# Substitutions in a nanobody against a Fomitopsidaceae SHSP domain-containing protein

The target was an SHSP domain-containing protein from Fomitopsidaceae, possibly just one domain of it.

Target sequence: MFMQRSSEQYTFCARVPKGLSTEMVTVYVKRGCRLAVVADAWHLEHDAHCKWEIGFTPGDVNLSAVHVLLDASGNLTLNVPRRGLVSEEHALPTFL

Starting nanobody, numbered sequentially along the chain: QVQLQESGGGLVQAGGSLRLSCAASGSISSINSYGWYRQAPGKEREFVAAINRGGGTDYADSVKGRFTISRDNAKNTVYLQMNSLKPEDTAVYYCAVRDLEDGGRRYWGQGTQVTVSS

Computed backbone of the complex, before any changes:
């Protein structure tokens, strides 16, 4: 999973298996300002399961406004809006 | 450990309906997904349907429009509503659950027989 940062948002990009339905991607908020992303491809020959967990600085992001895109090639994009309340240019999300 | 108990299997005439249930008990996180597989005699086990925690579903092409997977999170139970049954649907149906906080390991039920007569 790759990340790009701007003043307005964090953008995360990952690869998932082709043909995965967007409905089988789950994004959910965990305690401690964390975001979990699961891609669950039960239909594949091997039981494919991808999980990413991202920790954010408290107050930096709006985890209720995450936007998810999945294209036909298996490119998964997550956009996480920043609140603008934390001006910490050295504070980066943590991959867990 | 997670334990799965399947029910609702049986004998039904072609064109009929059955509803399978699978109750999960034991230690499973709230972050989970469920699936149904089936295995006919002399064939490999095949995927039927899956449902994630958020209610997202996926189906094998052979059952789309006829089968519906659903879940009741309060009861830790997953259902498979099977309509317009065909003799080709005859199989042992297995429930599985994946605990996504436990490395994605699947836990399997023992299966329930579904027999569709013509």
């Amino acid at each position: 999973m790759f990340m790009q940062r701007s003043s307005e948002q964090y953008t995360f990009c990952a690869r998932v298996p082709k043909g995965l339905s967007t409905e089988m991607v789950t994004v959910y908020v965990k305690r401690g300002c964390r975001l979990a992303v699961v891609a669950d491809a039960w239909h594949l020959e091997h039981d494919a399961h991808c999980k990413w967990e991202i920790g954010f600085t408290p107050g930096d992001v709006n985890l209720s406004a995450v936007h998810v895109l999945l294209d036909a090639s298996g490119n998964l994009t997550l956009n996480v809006p920043r609140r603008g309340l934390v001006s910490e240019e050295h504070a980066l999300p943590t991959f867990l | 450990q997670v334990q799965l108990q399947e029910s609702g299997g049986g004998l039904v005439q072609a064109g009929g309906s059955l509803r399978l249930s699978c109750a999960a008990s034991g230690s499973i996180s709230s972050i989970n997904s469920y699936g149904w597989y089936r295995q006919a005699p002399g064939k490999e086990r095949e995927f039927v349907a899956a449902i994630n925690r958020g209610g997202g579903t996926d189906y094998a092409d052979s059952v789309k429009g006829r089968f519906t997977i659903s879940r009741d999170n309060a009861k830790n139970t997953v259902y498979l509503q099977m309509n317009s049954l065909k003799p080709e649907d005859t199989a042992v149906y297995y429930c599985a659950v994946r605990d996504l906080e436990d490395g994605g390991r699947r836990y399997w039920g023992q299966g329930t027989q579904v027999t569709v007569s013509s």

All structures and binding effects described here were computed, and none should be taken as an experimental measurement.

1. The first mutant combined V97T and G104E in CDR3, where Val97 had grazed the target's Trp42 and Gly104 its His49. The pair was predicted to stabilize the complex greatly relative to the starting design, and became the running best. Thr97 still only grazed Trp42, and Glu104 found no steady partner. Elsewhere, binder Asn32 gained hydrogen bonds to target Thr26 and Asp40, binder Leu100 replaced Ile31 against target Tyr28, and binder Arg106 eased off Trp42. The benefit may have come from this resettling, but neither substitution could be credited alone.

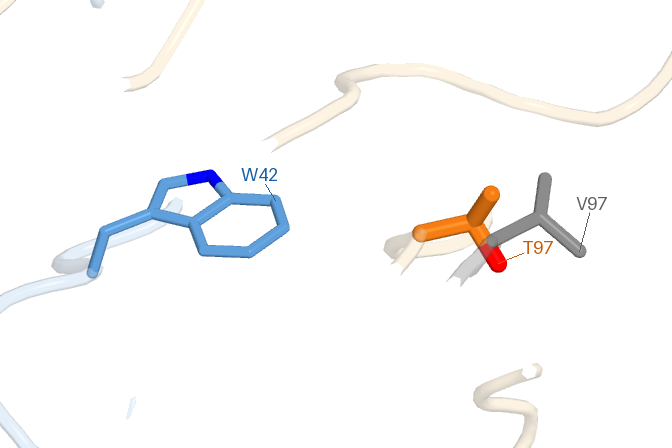
V97T beside target Trp42, with the old side chain in gray, the new one in orange and the target in blue. Only one of the repeated predictions is pictured each time, with dashes for its possible hydrogen bonds; the text goes by what most predictions agree on, which may be fewer bonds.

2. R106I replaced a CDR3 arginine that now only brushed target Trp42. It was predicted to stabilize the complex and was carried forward. Ile106 packed against the tryptophan, while binder Leu100 picked up target Thr26 and a backbone hydrogen bond to Lys51, and binder Glu104 settled against target His49. A compact hydrophobic side chain probably suited the indole ring better than a flexible, charged one, and may have steadied the rest of the loop.

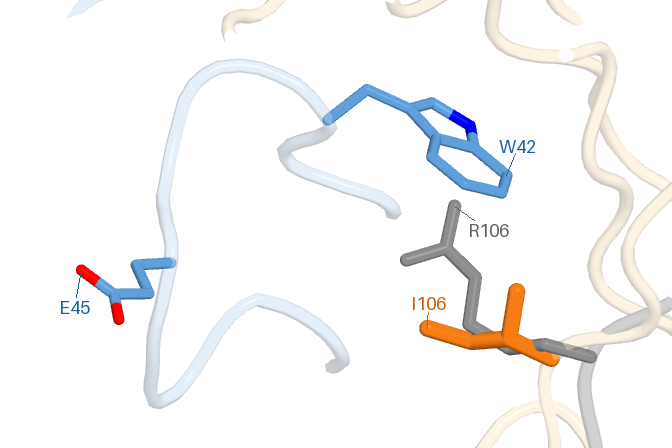
R106I with target Trp42 and Glu45.

3. E101M and G103P came together in CDR3. Glu101 had formed salt bridges with target Lys30 and Lys51, a hydrogen bond to Tyr28 and a backbone hydrogen bond to Lys51; Gly103 had lightly touched target His49. The prediction was a large destabilization compared with the running best. No reliable binding pose emerged, so there were no new contacts to read. Removing the charge between two lysines could have been responsible, as could forcing proline into a flexible turn.

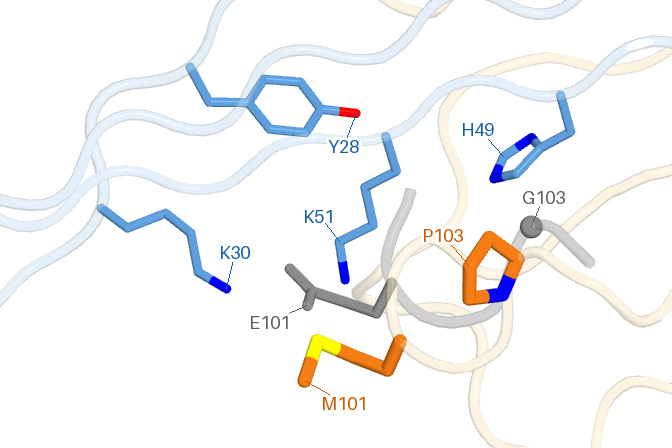
E101M and G103P with target Tyr28, Lys30, His49 and Lys51.

4. In R98L, leucine took the place of a CDR3 arginine that had lain against target Asp40 and Trp42. This single substitution was predicted to destabilize the complex severely, and the nanobody could not be placed with confidence. Leucine kept some hydrophobic surface but lacked arginine's reach and positive charge, both of which probably mattered beside an aspartate and an aromatic ring.

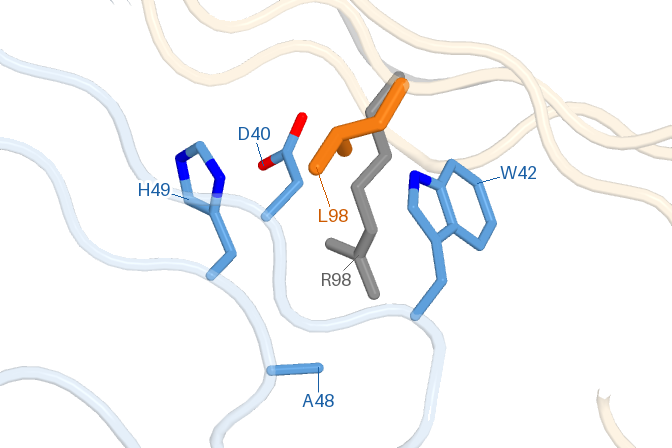
R98L laid onto the earlier design's pose, with target Asp40, Trp42, Ala48 and His49.

5. This mutant paired D58P in CDR2 with E101D in CDR3. Asp58 had skimmed target Gly19, Met24 and His43, while Glu101 had engaged target Tyr28, Lys30 and Lys51. Together they were predicted to destabilize the complex strongly. Pro58 packed against target Glu23 and Met24, but Asp101 kept only the Lys51 salt bridge, and binder Ala96, Leu100 and Glu104 lost their packing on target Trp42, Thr26 and His49, respectively. Aspartate, one methylene shorter, may have been unable to reach all of glutamate's partners, though the proline could also have contributed.

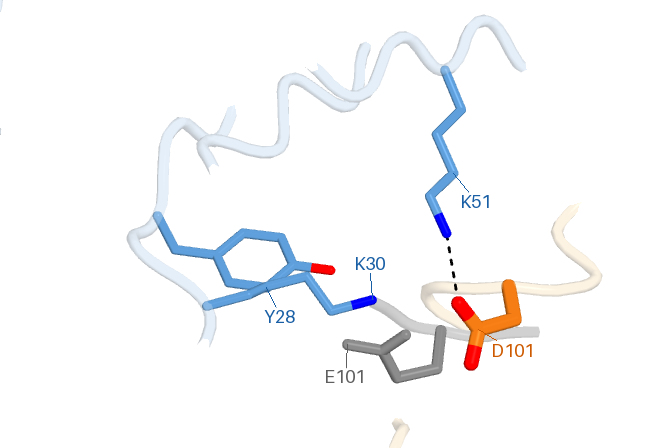
E101D with target Tyr28, Lys30 and Lys51.

6. A96P and E101Y changed two CDR3 residues, the alanine resting on target Trp42 and the glutamate linking target Tyr28, Lys30 and Lys51. The modelled complex was much less stable than that of the running best, with no trustworthy pose. Tyrosine could not supply the salt bridges, and proline may have distorted the strand leading into CDR3, but the two effects could not be separated.

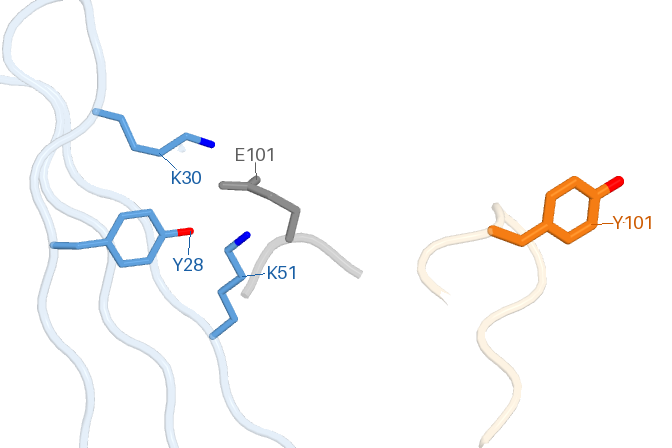
E101Y laid onto the earlier design's pose, with target Tyr28, Lys30 and Lys51.

7. S33V altered a CDR1 serine that had hydrogen-bonded to target Asp40 and Trp42 and also packed against the latter. Valine was predicted to destabilize the complex greatly and left the binding geometry uncertain. The likely explanation was that this site needed a small hydrogen-bonding group, whereas valine offered no hydroxyl and added a branch close to the backbone.

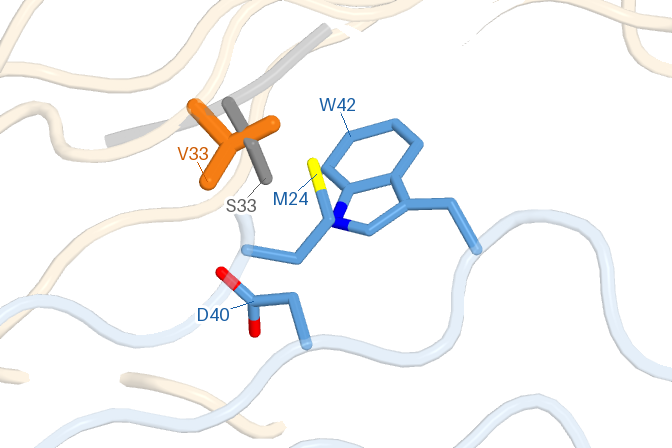
S33V with target Met24, Asp40 and Trp42.

8. N52R was tried with I106A. In CDR2, Asn52 had hydrogen-bonded to target Thr26 and the Glu23 backbone while resting on Met24; in CDR3, Ile106 had leaned on target Trp42. A large destabilization was predicted. Arg52 spread along target Glu23 through Thr26, bonding to the backbones of Glu23 and Val25. Ala106, however, had no steady contact, and binder Leu100 and Glu104 lost the interactions that had arrived with Ile106. That pattern suggested that shortening residue 106 loosened CDR3, although a cost from the arginine could not be excluded.

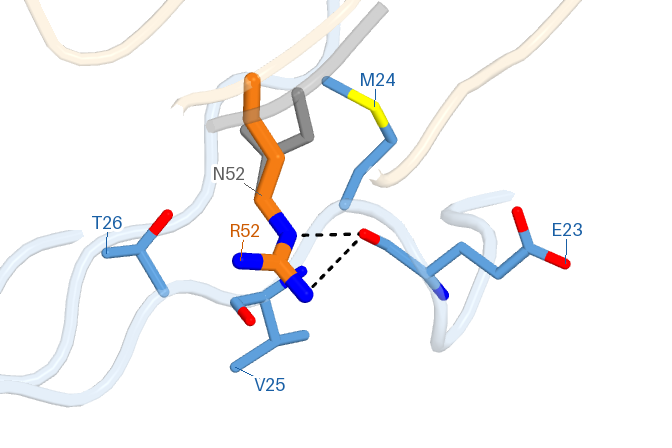
N52R with target Glu23, Met24, Val25 and Thr26.

9. G35D added a side chain at the end of CDR1, where glycine had made only glancing contact with target Trp42. It was predicted to destabilize the complex sharply, and no dependable pose was found. Glycine's value may have been the room it left for the tryptophan, since aspartate would bring both bulk and a charge that is costly to bury.

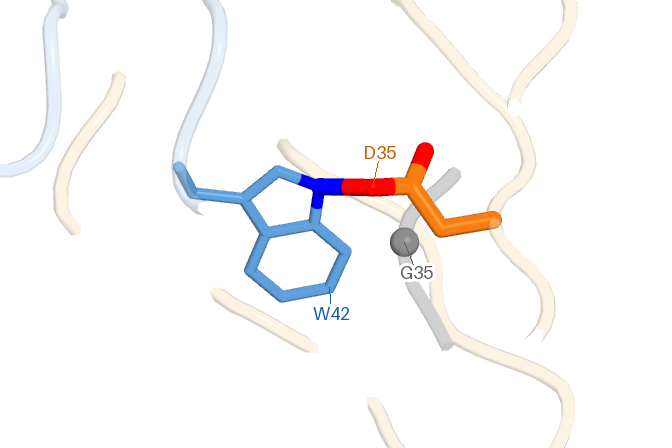
G35D beside target Trp42.

10. Y34F in CDR1 accompanied D58L in CDR2. Both old residues had been marginal at the interface, Tyr34 near target Trp42 and Asp58 near target Gly19, Met24 and His43. The combination was predicted to stabilize the complex and became the running best. Phe34 stayed marginal, whereas Leu58 packed against His43. Trading a poorly engaged charge for a nonpolar contact with the histidine ring was a plausible source of the gain, though neither substitution was tested alone.

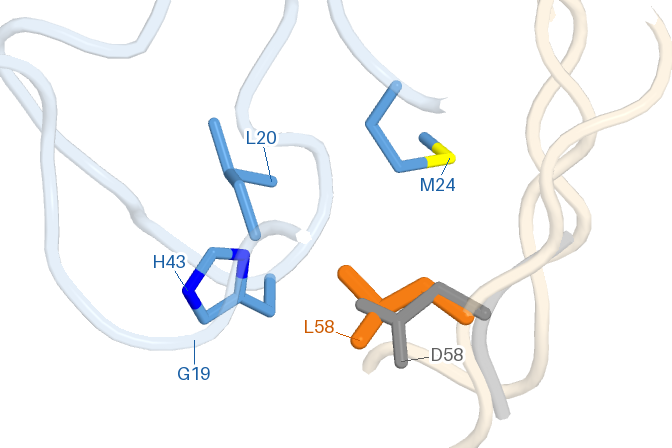
D58L with target Gly19, Leu20, Met24 and His43.

11. The next mutant carried S33M and T57V. Ser33 had both packed against and hydrogen-bonded to target Asp40 and Trp42, and Thr57 in CDR2 had just reached target Met24. These substitutions were predicted to destabilize the complex markedly. Met33 retained only the Trp42 packing, and Val57 grazed target Glu23. Binder Asn52 lost its bond to target Thr26, and binder Leu58 and Ile106 stopped packing on target His43 and Trp42, respectively. As with valine, a larger side chain without a hydroxyl at position 33 seemed the likelier cause.

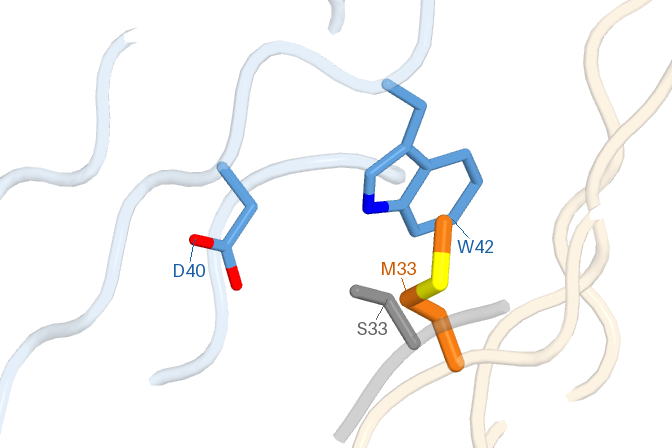
S33M with target Asp40 and Trp42.

12. L100I and R105T both lay in CDR3. Leu100 had covered target Thr26, Tyr28 and Val38 and made a backbone hydrogen bond to Lys51, while Arg105 had no lasting target contact. The pair was predicted to destabilize the complex. Ile100 kept Tyr28 and Val38 but lost Thr26 and the backbone bond, and Thr105 remained unengaged. Moving the branch nearer the backbone may have spoiled the fit against the target's strands, although an indirect effect of R105T remained possible.

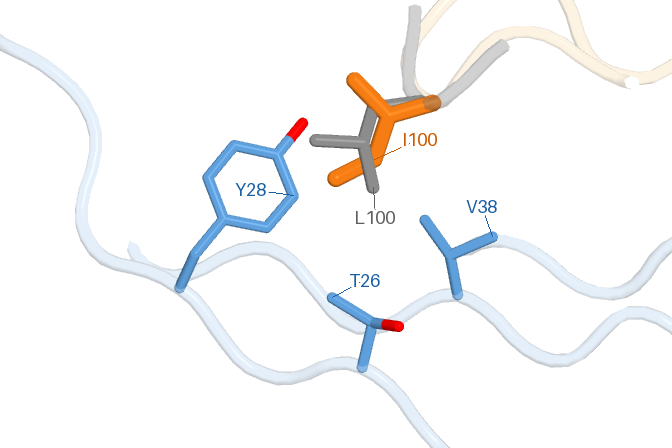
L100I with target Thr26, Tyr28 and Val38.

13. E104G and I106R restored two starting residues in CDR3, where Glu104 had packed against target His49 and Ile106 against target Trp42. The computed result was a strongly destabilized complex. Gly104 only brushed target Asp47 and His49, and Arg106 bonded to the backbone of target Leu44. Binder Arg98 gained salt bridges to target Asp40 and Asp47, but binder Asn32 and Ser33 lost their hold on Asp40. The new ion pairs apparently did not repay the lost packing and CDR1 hydrogen bonds.

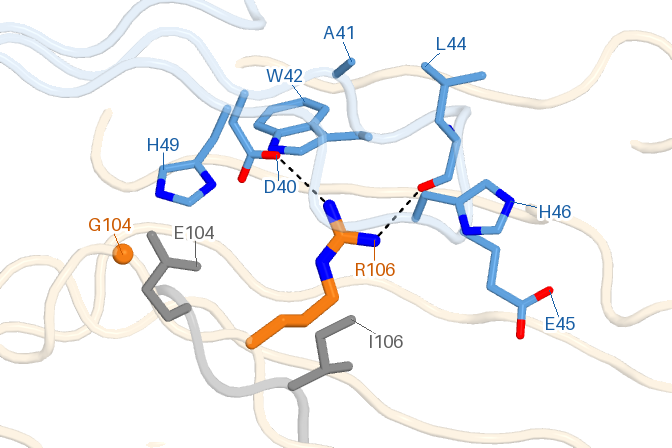
I106R and E104G with target residues including Asp40, Trp42, Leu44 and His49.

14. F34L changed a CDR1 phenylalanine that had scarcely touched target Trp42. Leucine was predicted to destabilize the complex. Its own contact was just as faint, but binder Leu100 lost its packing on target Thr26 and its backbone bond to Lys51. The direct contacts of residue 34 did not explain this; an aromatic ring there may have supported CDR3 from within the nanobody.

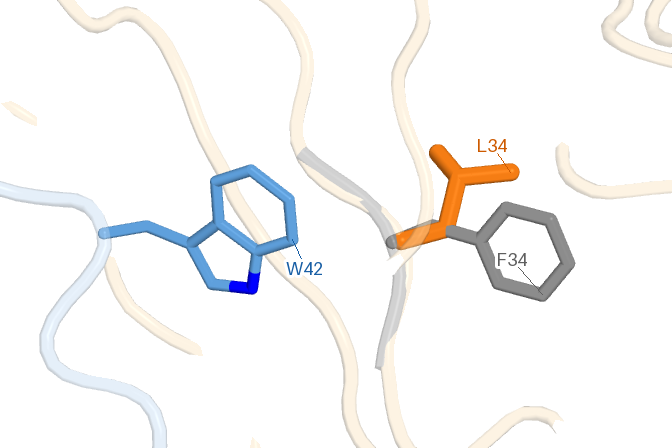
F34L beside target Trp42.

15. S33L was combined with F34L, replacing the serine bonded to target Asp40 and Trp42 and the phenylalanine at the fringe of Trp42. The predicted destabilization was large, and the mutant had no well-defined pose. Because F34L alone had cost less, Leu33 probably added to the damage, in keeping with the other hydrophobic replacements of that serine.

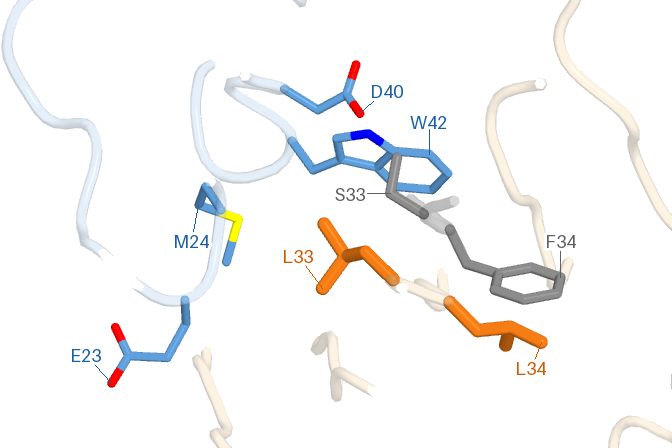
S33L and F34L with target Glu23, Met24, Asp40 and Trp42.

16. L100V shortened the CDR3 leucine that had spanned target Thr26, Tyr28 and Val38 and made a backbone bond to Lys51. It was predicted to destabilize the complex. Val100 instead packed on Lys51 and made a backbone hydrogen bond to target His49. Binder Asn32 and Arg53 took up contacts on the vacated surface, but binder Glu101 lost its hydrogen bonds to Tyr28 and Lys51, and binder Ser33 its packing on target Trp42. Like isoleucine, valine branches at the beta carbon, and that shape probably seated the loop less well.

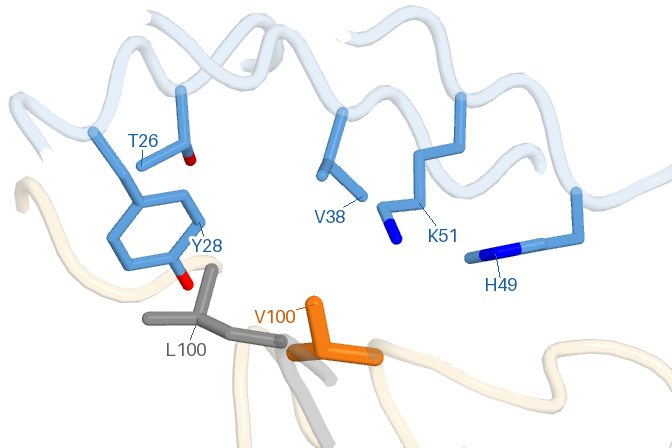
L100V with target Thr26, Tyr28, Val38, His49 and Lys51.

17. L100F and E104W put aromatic rings into CDR3, where Leu100 had sat on target Thr26, Tyr28 and Val38, and Glu104 on target His49. The two were predicted to destabilize the complex greatly. Phe100 contacted target Tyr28, Val38 and Lys51, and Trp104 lay across target Val38, Asp40 and His49 through Lys51. Binder Asn32 and Arg53 gained packing too, but binder Ser33 and Arg98 no longer packed on Asp40, and binder Glu101 lost its bond to Tyr28. The added bulk may have displaced interactions worth more than those it created.

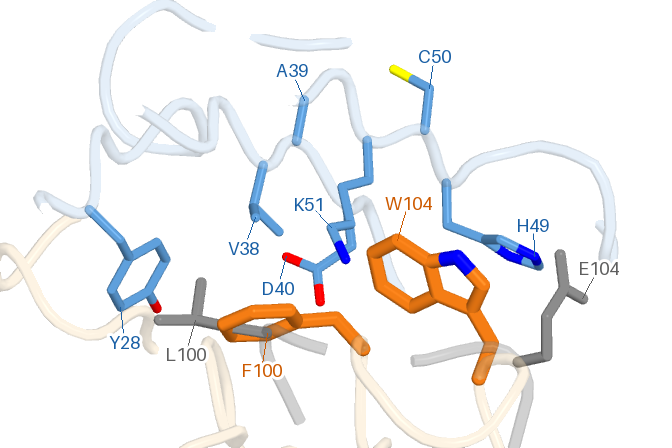
L100F and E104W, with the old binder laid onto the new pose, near target Tyr28, Val38, Asp40, His49 and Lys51.

18. R53F in CDR2 was paired with E104G in CDR3. Arg53 had rested against target Thr26, and Glu104 against target His49. This mutant was predicted to destabilize the complex severely and could not be positioned reliably. Glycine may have loosened CDR3, or a rigid phenyl ring may have fitted poorly by the threonine; no contacts were available to distinguish these explanations.

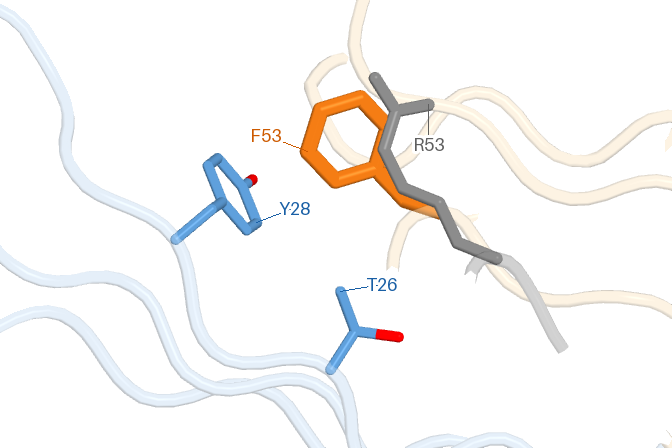
R53F with target Thr26 and Tyr28.

The best design overall was mutant 10, which carried Y34F, D58L, V97T, G104E and R106I. Its interface was modelled with confidence, and its complex was predicted to be far more stable than that of the starting nanobody.

Final sequence: QVQLQESGGGLVQAGGSLRLSCAASGSISSINSFGWYRQAPGKEREFVAAINRGGGTLYADSVKGRFTISRDNAKNTVYLQMNSLKPEDTAVYYCATRDLEDGERIYWGQGTQVTVSS

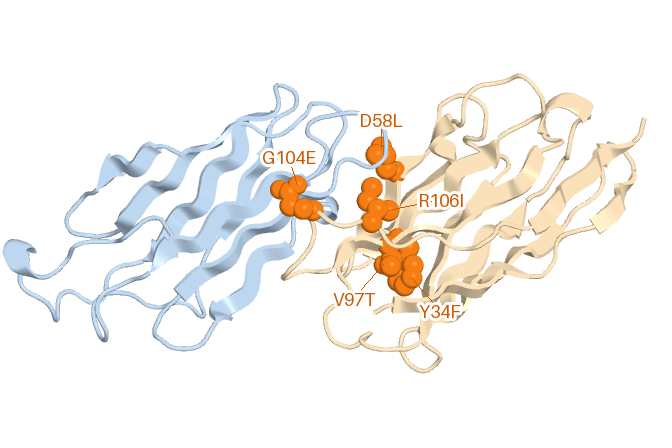
The whole final complex, with the target in pale blue, the binder in pale orange and the side chains that differ from the start as orange spheres.

The predictions favored a binder that enclosed target Trp42, using framework Tyr37 and Phe47 together with Ser33, Ala50, Ala96, Arg98 and Ile106. Around that ring, they preferred a small hydroxyl at binder position 33 that also bonded to target Asp40, glycine at 35, a long basic side chain at 98 and a branched hydrophobic one at 106. On the target's strands, they favored leucine at binder position 100 across Thr26, Tyr28 and Val38, and apparently glutamate at 101 to reach both Lys30 and Lys51, although that residue was never changed alone. Binder Asn32 and Asn52 supplied further hydrogen bonds, and an aromatic residue at 34 seemed to help indirectly. Binder Leu58 and Glu104 packed on target His43 and His49, respectively, though their support came only from paired substitutions.

The predictions argued against hydrophobic replacements for binder Ser33 or Arg98, an acid at 35, and beta-branching at 100. Every mutant with an added proline or a new CDR3 aromatic also fared badly, always with a second substitution present. Extra contact area was not favored when it came at the expense of the existing fit around the target's Trp42, Asp40 and Tyr28.